The target was an Acidithiobacillus DUF2147 domain-containing protein: MCYRLALAILVVLGAALRSQPVWARDESICGVWATSHGEAYIRIYRVDGLFDGISLPSAEASVAAARAHHQPVILSGFAASPDHPGLYRYGRIFDPRNGQHFQGRLTLESEDRLKVYGYLGFSWLGGSTHWRRVATRSCSLSADAATAGKEHVP

The starting binder was a 92-residue minibinder: EPAAELLSAERDGDILRLRIRLFDSTPTEVRALHFPLEPGERKRVDAKIEDNVITLEFEDTGNEVYVQAPDLEPLHIEVGDDGNVKLNAEPE

Modelled complex:
């Protein structure tokens, strides 16, 4: 009787460590990124289990400040891939210079290097660039501004 | 082999109902987001899972829907102008 209880406890502990839910466990992408030519700073953060990125007026600006200054959302709806850590799929990239929208893919190639790949329906129109991390920030906006979480996806 | 397949797509006016079967996992909860045209905006849509079948129902006012669950590879749905529904399509 006792050895069977001990065995069940060990199995349960192992299963518990394995079974933790992961809506967006890979949070390493969050922070402030400089575009390849230093044209902009993009703050990547999590909303509703997806990753968005807003242009900042300066590298140290908050998302609230960026919104108050009507800064564009550049990255929208990037989904982490649990089977491929560092890969974020099915997002949308907005180019405010020409108003175009691209489907996109993000690859965290190292702690400080992000590959940004955009494409238009067919891969022959795709292109990639690299952004460099300039700061690490929390993925959660509600931790930085308690009332910011009131702005929900309906 | 695909991780999911589209079982059906039915229309009732502007409402689209999808049924998607999962092959390798059966999460206990799901959520779905509909992507409108404006960047950074999205809407929660009705989604549920029973056994390994996900049911979605939404107004067909945009062309992309995400389906999420804990530890599930992302499911991405595109709705074409002709009413065709594509699951996890990526360009070459």

The site spanned target strands carrying Leu50, Gly77, Arg92 and Gln103, and loops carrying Trp23, Asp48, Ser81 and Tyr90. The structures and all the gains, losses and ties described here were computed, not measured. Each variant was built on and compared with the working design, the best so far.

Introduced together, Arg31Ala and Arg42Tyr gave a much lower predicted affinity. The binder's strand residue Arg31 had lain against target Trp23 and hydrogen-bonded to the Asp48 backbone, while its loop residue Arg42 formed a salt bridge with target Asp52. The variant could not be docked reliably, perhaps because an acidic patch had lost two positive partners.

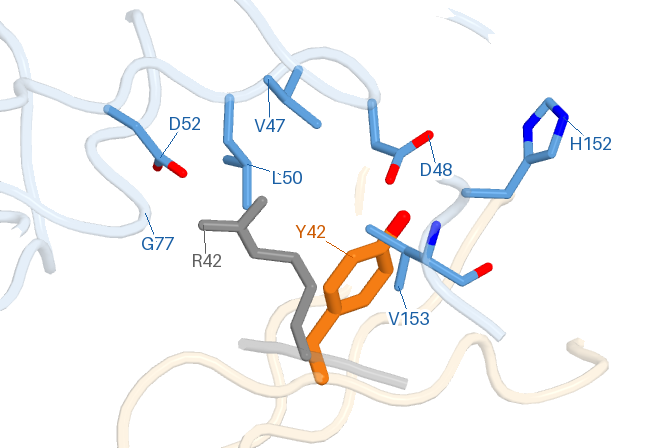
Arg42Tyr laid onto the earlier pose near target Asp48, Leu50 and Asp52, with the old side chain gray, the new one orange and target residues blue. Throughout, dashed lines are the polar contacts of just the one model drawn; only those that persist from model to model count as bonds in the text.

For Ala69Ile, Leu72Trp and Asn88Leu, the call was that binding went sharply down. These loop positions had only grazed target Trp23, Pro82 and Tyr90, respectively. No dependable pose emerged, and such faint contacts did not explain the loss.

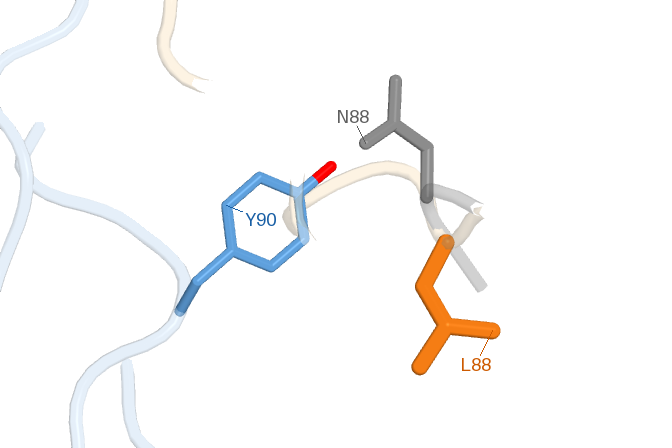
Asn88Leu laid onto the earlier pose beside target Tyr90.

With Ala69Thr and Glu73Asn, predicted binding deteriorated greatly. Binder Ala69 was peripheral, but Glu73 had hydrogen-bonded to target Ser81 and the Asp83 backbone and paired with Arg89, despite Asp83's like charge. A shorter, neutral asparagine might not sustain that network, although the variant's placement was too uncertain to tell.

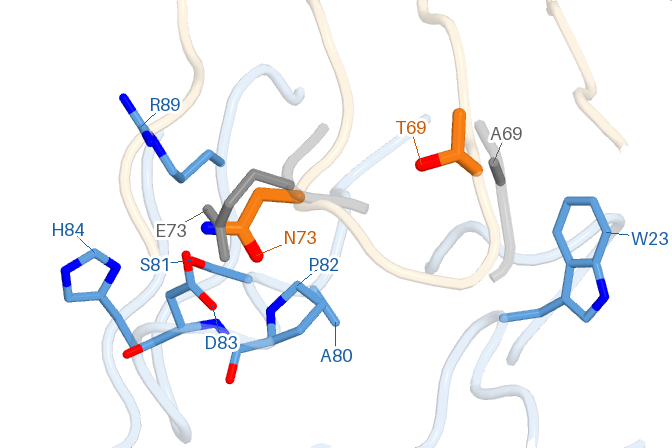
Glu73Asn and Ala69Thr laid onto the earlier pose near target Trp23, Ser81, Asp83 and Arg89.

Asn63Phe, Gln68Leu and Glu90Gln together compromised the predicted affinity, leaving no trustworthy pose. Binder Asn63 had merely brushed target Arg92. Gln68, on a strand, had rested against target Trp23 and Leu50 and hydrogen-bonded to the Gly49 backbone, which a leucine side chain cannot do. Glu90 had formed salt bridges with target Arg89 and Arg105.

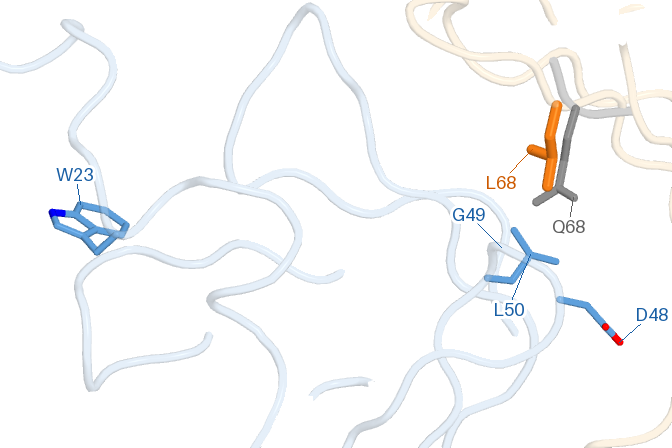
Gln68Leu with target Trp23, Asp48, Gly49 and Leu50.

For Glu90Gln alone, computed binding was far down, again without a reliable pose. Glutamine keeps the shape that had packed against target Tyr90 but lacks the charge that suited the two arginines, so charge probably mattered in this loop arrangement.

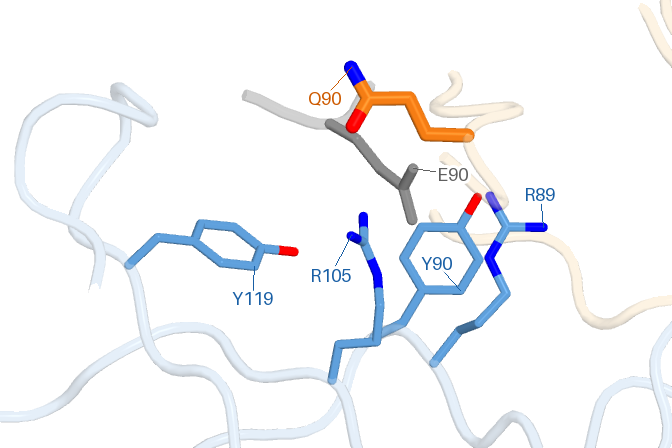
Glu90Gln laid onto the earlier pose among target Arg89, Tyr90, Arg105 and Tyr119.

With Tyr66His, predicted binding improved, and this variant became the working design. On its strand, histidine kept tyrosine's packing against target Leu50 and Tyr90 and its hydrogen bonds to the Gly77 and Tyr90 backbones. Binder Arg42 gained a bond to the target's Val47 backbone, while Phe35 left target Ser76. The smaller ring may have let the surfaces settle together more comfortably.

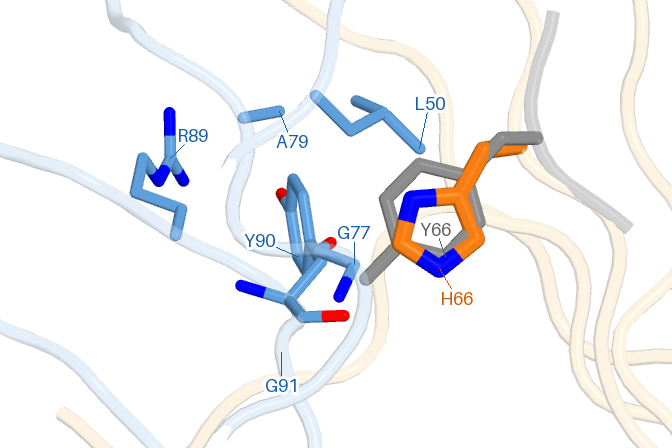
Tyr66His among target Leu50, Gly77 and Tyr90.

Asn88Asp with Pro91Phe gave a greatly reduced predicted affinity. Binder residue 88 drew back from target Tyr90. Pro91 had packed against target Tyr119, with a backbone bond to Arg105, whereas phenylalanine lay against His84 and Arg89. The binder's tail had apparently moved, and its His66 also lost contact with target Leu50.

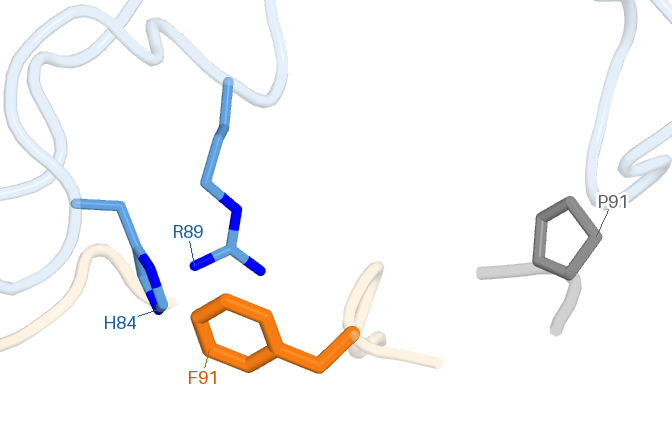
Pro91Phe near target His84 and Arg89, with the old binder laid onto the new pose.

The call for His76Tyr was a steep fall in binding. On this binder strand, tyrosine retained histidine's contact with target Tyr90 and added packing and a hydrogen bond with Gln103. Those additions did not account for the outcome.

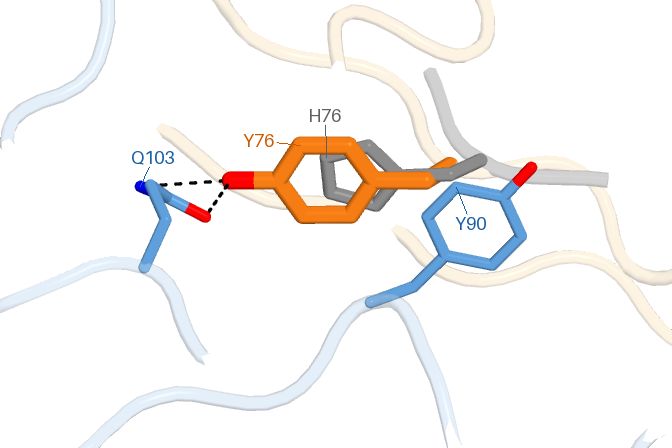
His76Tyr beside target Tyr90 and Gln103.

With Arg31Gln, modelled binding deteriorated. Arginine had packed against target Trp23, but glutamine held no lasting contact, and binder Arg42 and Gln68 lost their bonds to the target backbone. A long, positive side chain probably suited the indole ring and nearby Asp48 better.

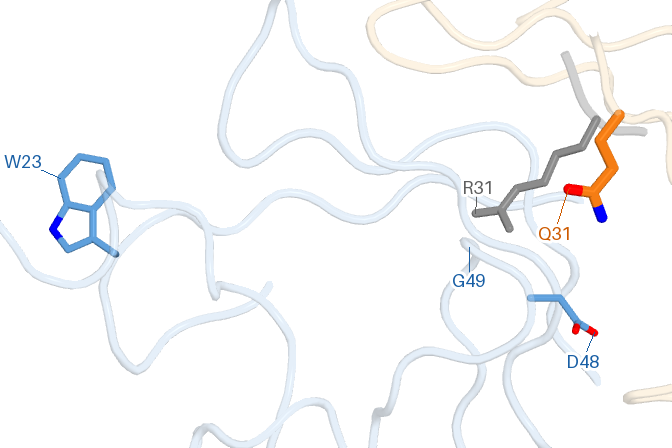
Arg31Gln near target Trp23, Asp48 and Gly49.

Together, Pro36Glu, Gly40Trp and His76Asn severely compromised the predicted affinity. Binder loop residues 36 and 40 lost their backbone hydrogen bonds to target Arg92 and Ser76, though the tryptophan reached Val73 and the asparagine still touched Tyr90. Replacing both a proline and a glycine may have reshaped that loop.

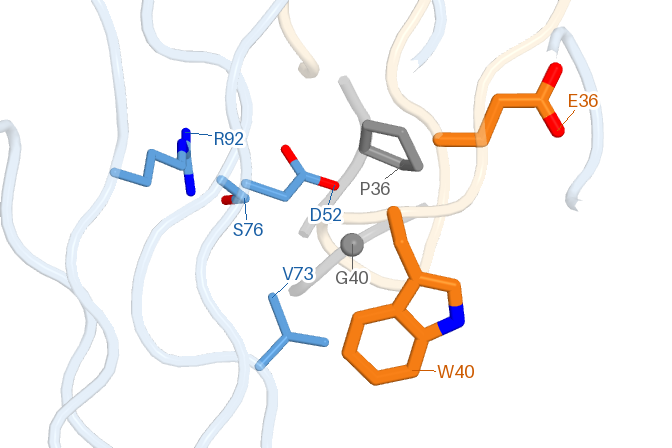
Gly40Trp and Pro36Glu near target Val73, Ser76 and Arg92.

For His66Ser, Glu73Gln and Glu90Ser, the computed call was sharply down, with no credible pose. The binder gave up its ring against target Leu50 and Tyr90 along with both carboxylates facing Arg89, and any of these losses could have contributed.

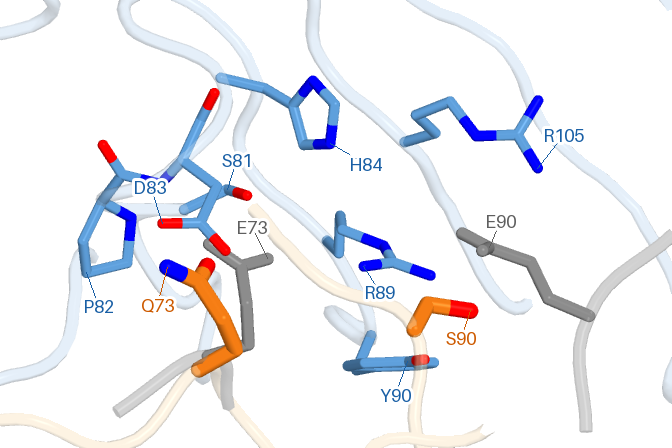
Glu73Gln and Glu90Ser laid onto the earlier pose near target Ser81, Arg89, Tyr90 and Arg105.

With Pro74Thr, predicted binding deteriorated greatly and the pose became uncertain. This binder loop proline had nestled against target Ala79, Ser81 and Tyr90. Its ring probably both filled that space and steadied the backbone next to binder Glu73.

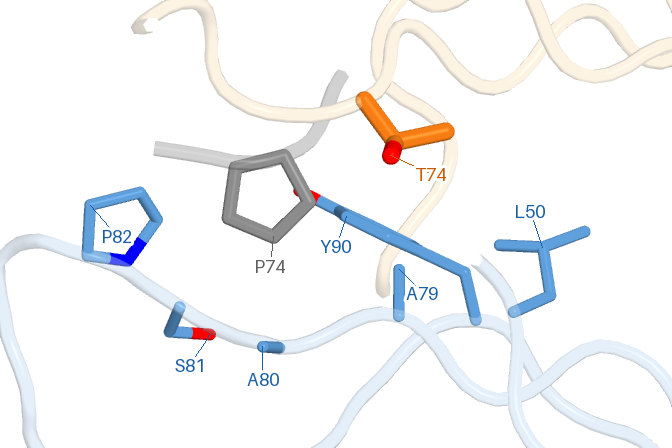
Pro74Thr among target Ala79, Ser81 and Tyr90.

Combining Asp71Gly, His76Tyr and Glu78Gln improved the predicted affinity, and all three entered the working design. Binder loop residue 71 remained marginal, Tyr76 packed against target Tyr90, and residue 78 gave up its hydrogen bond to target Gln103. Binder Glu90 gained a hydrogen bond to target Tyr119, while Glu73 lost its salt bridge with Arg89. Since His76Tyr alone had fared badly, its effect seemed to depend on its companions, perhaps through sharing the space near target Gln103 with residue 78.

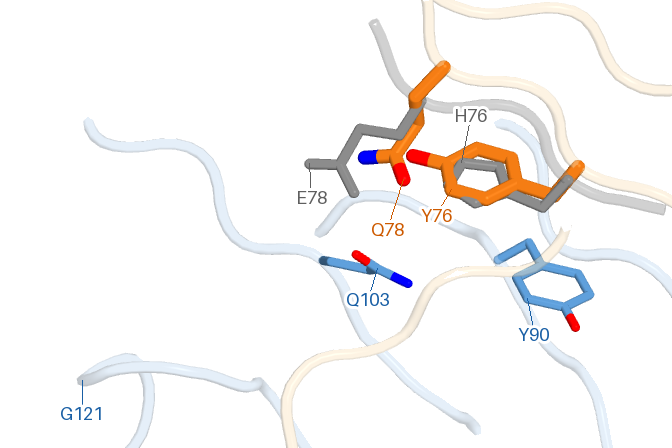
His76Tyr and Glu78Gln near target Tyr90 and Gln103.

For Glu90Ile and Pro91Trp, predicted binding was essentially flat, and neither was kept. Isoleucine retained packing against target Tyr119 but lost the hydrogen bond to it and the Arg89 salt bridge. Tryptophan left Tyr119 and spread across target Arg92, His101, Phe102 and Gln103. That broad contact may have compensated, so an acid at binder position 90 was not indispensable in every setting.

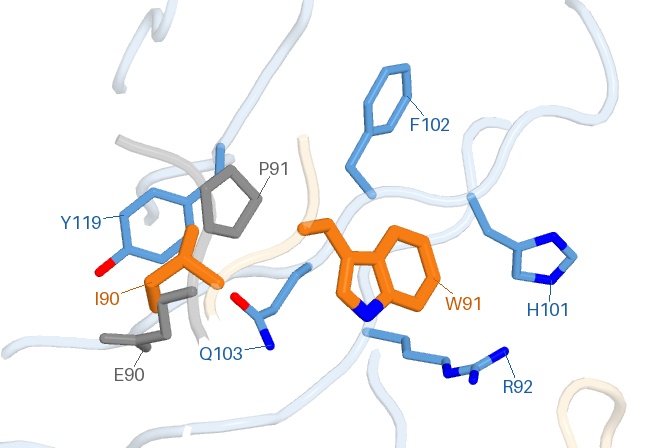
Pro91Trp and Glu90Ile near target Arg92, His101, Gln103 and Tyr119, with the old binder laid onto the new pose.

With Glu64Asn and Leu72Ala, computed binding improved, and both loop mutations were carried forward. Binder residue 64 surrendered its salt bridge with target Arg92, and residue 72 still only skimmed Pro82. Elsewhere, binder Pro74 reached target Ala80, and the Ala89 backbone bonded to target Gln103. Smaller side chains may have allowed closer seating, but the two effects could not be separated.

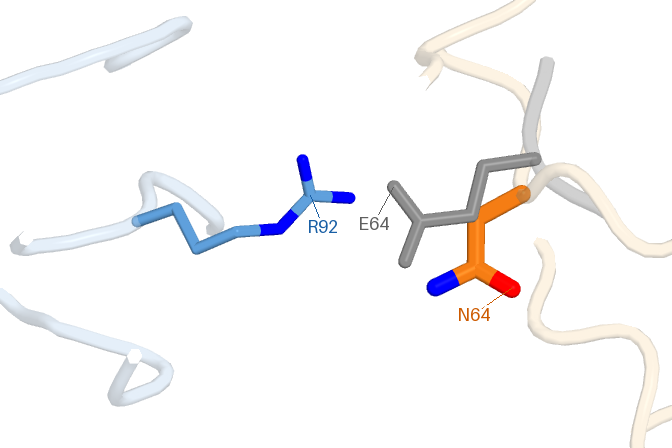
Glu64Asn beside target Arg92.

Ala3Val with Phe35Met left the predicted affinity about the same and was not adopted. Binder residue 3 made no persistent contact. At loop position 35, methionine exchanged phenylalanine's packing against target Ser76, Gly77 and Arg92 for Leu50, while keeping the backbone bond to Arg92. Either hydrophobic side chain seemed acceptable.

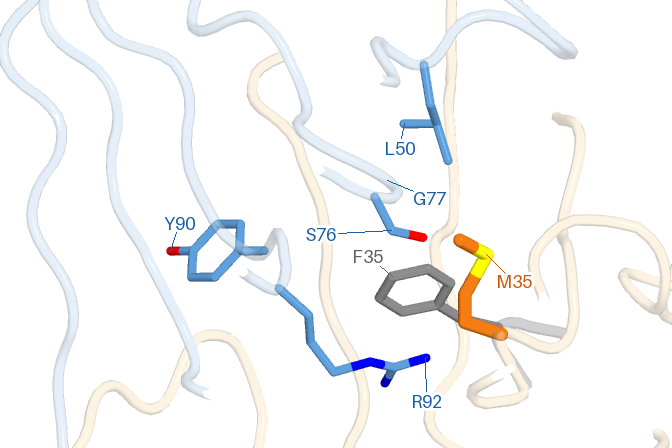
Phe35Met among target Leu50, Ser76, Gly77 and Arg92.

The call for Leu33Ile, His66Gln and Glu90Leu was a large drop in binding. The binder's strand residue 33 now packed against target Leu50, and Gln66 reproduced histidine's contacts. Leu90 touched target Tyr90, Gln103 and Tyr119 but lost the salt bridge and hydrogen bond, and binder Leu37 left target Arg92 and His101. The added packing apparently did not offset these losses.

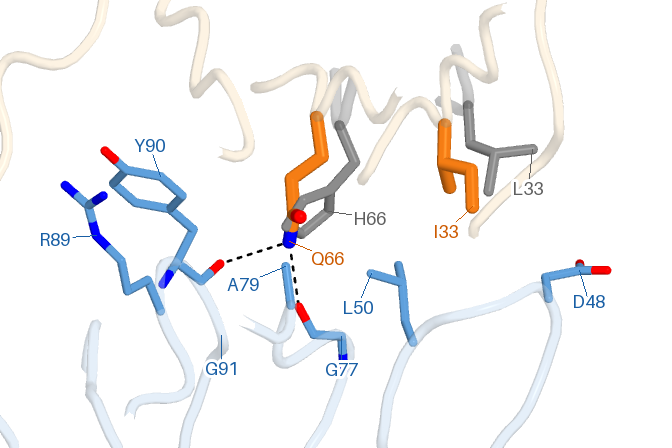
His66Gln and Leu33Ile near target Asp48, Leu50, Gly77 and Tyr90.

With Arg31Gln and Leu37Pro, predicted binding deteriorated. Glutamine traded packing on target Trp23 for a bond to the Asp48 backbone, and proline traded packing on target Arg92 and His101 for a backbone bond to Arg92. Binder Gln68 also lost Trp23, consistent with arginine helping to secure that edge.

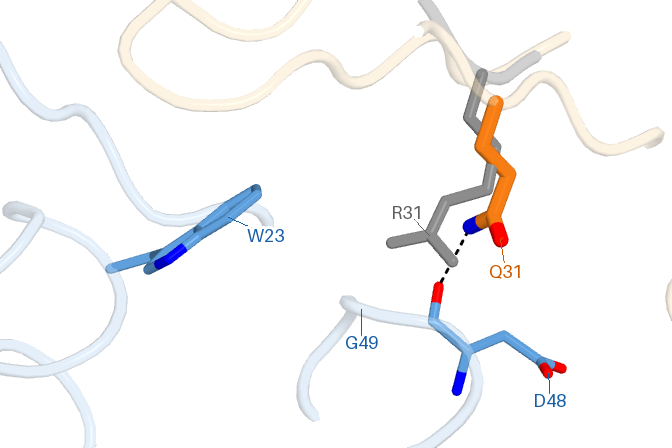
Arg31Gln beside target Trp23, Asp48 and Gly49.

The best design carried Glu64Asn, Tyr66His, Asp71Gly, Leu72Ala, His76Tyr and Glu78Gln. It had a confidently modelled interface and was predicted to bind far better than the start: EPAAELLSAERDGDILRLRIRLFDSTPTEVRALHFPLEPGERKRVDAKIEDNVITLEFEDTGNNVHVQAPGAEPLYIQVGDDGNVKLNAEPE

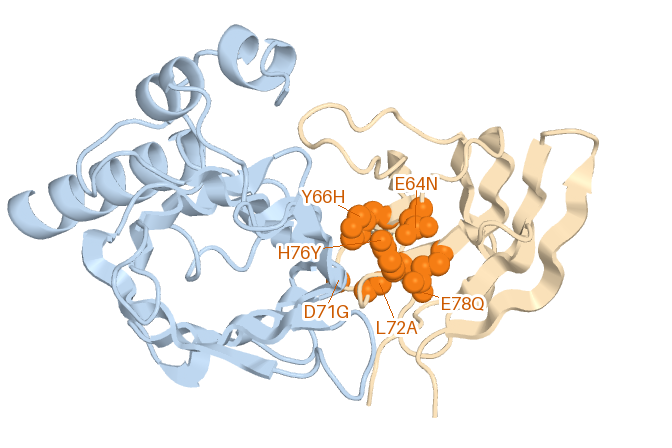
The final complex, with the target pale blue, the binder pale orange and side chains differing from the start as orange spheres.

For this target, the predictions favored a binder that surrounded Tyr90. At binder position 66, histidine did better than tyrosine, packing there while hydrogen-bonding to the target backbone, with Pro74 and Tyr76 alongside. At the target's Trp23 edge they favored the binder's long, positive Arg31, and retained Gln68, which both packed and hydrogen-bonded. The best design also kept hydrophobic side chains at 35 and 37 near target Arg92, Arg42 opposite target Asp52, and Glu73 against the target's Ser81 loop. Binder position 90 preferred glutamate facing target Arg89, and its replacement was tolerated only alongside Trp91.

The changes to avoid were shortening Arg31, replacing Pro74, neutralizing Glu90 alone and introducing Tyr76 alone. Variants that added bulk to lightly touching loops or altered Pro36 and Gly40 also fared poorly, though only as combinations. Extra contacts were no guarantee of a gain, and the predictions repeatedly favored variants with smaller or uncharged side chains around an intact core.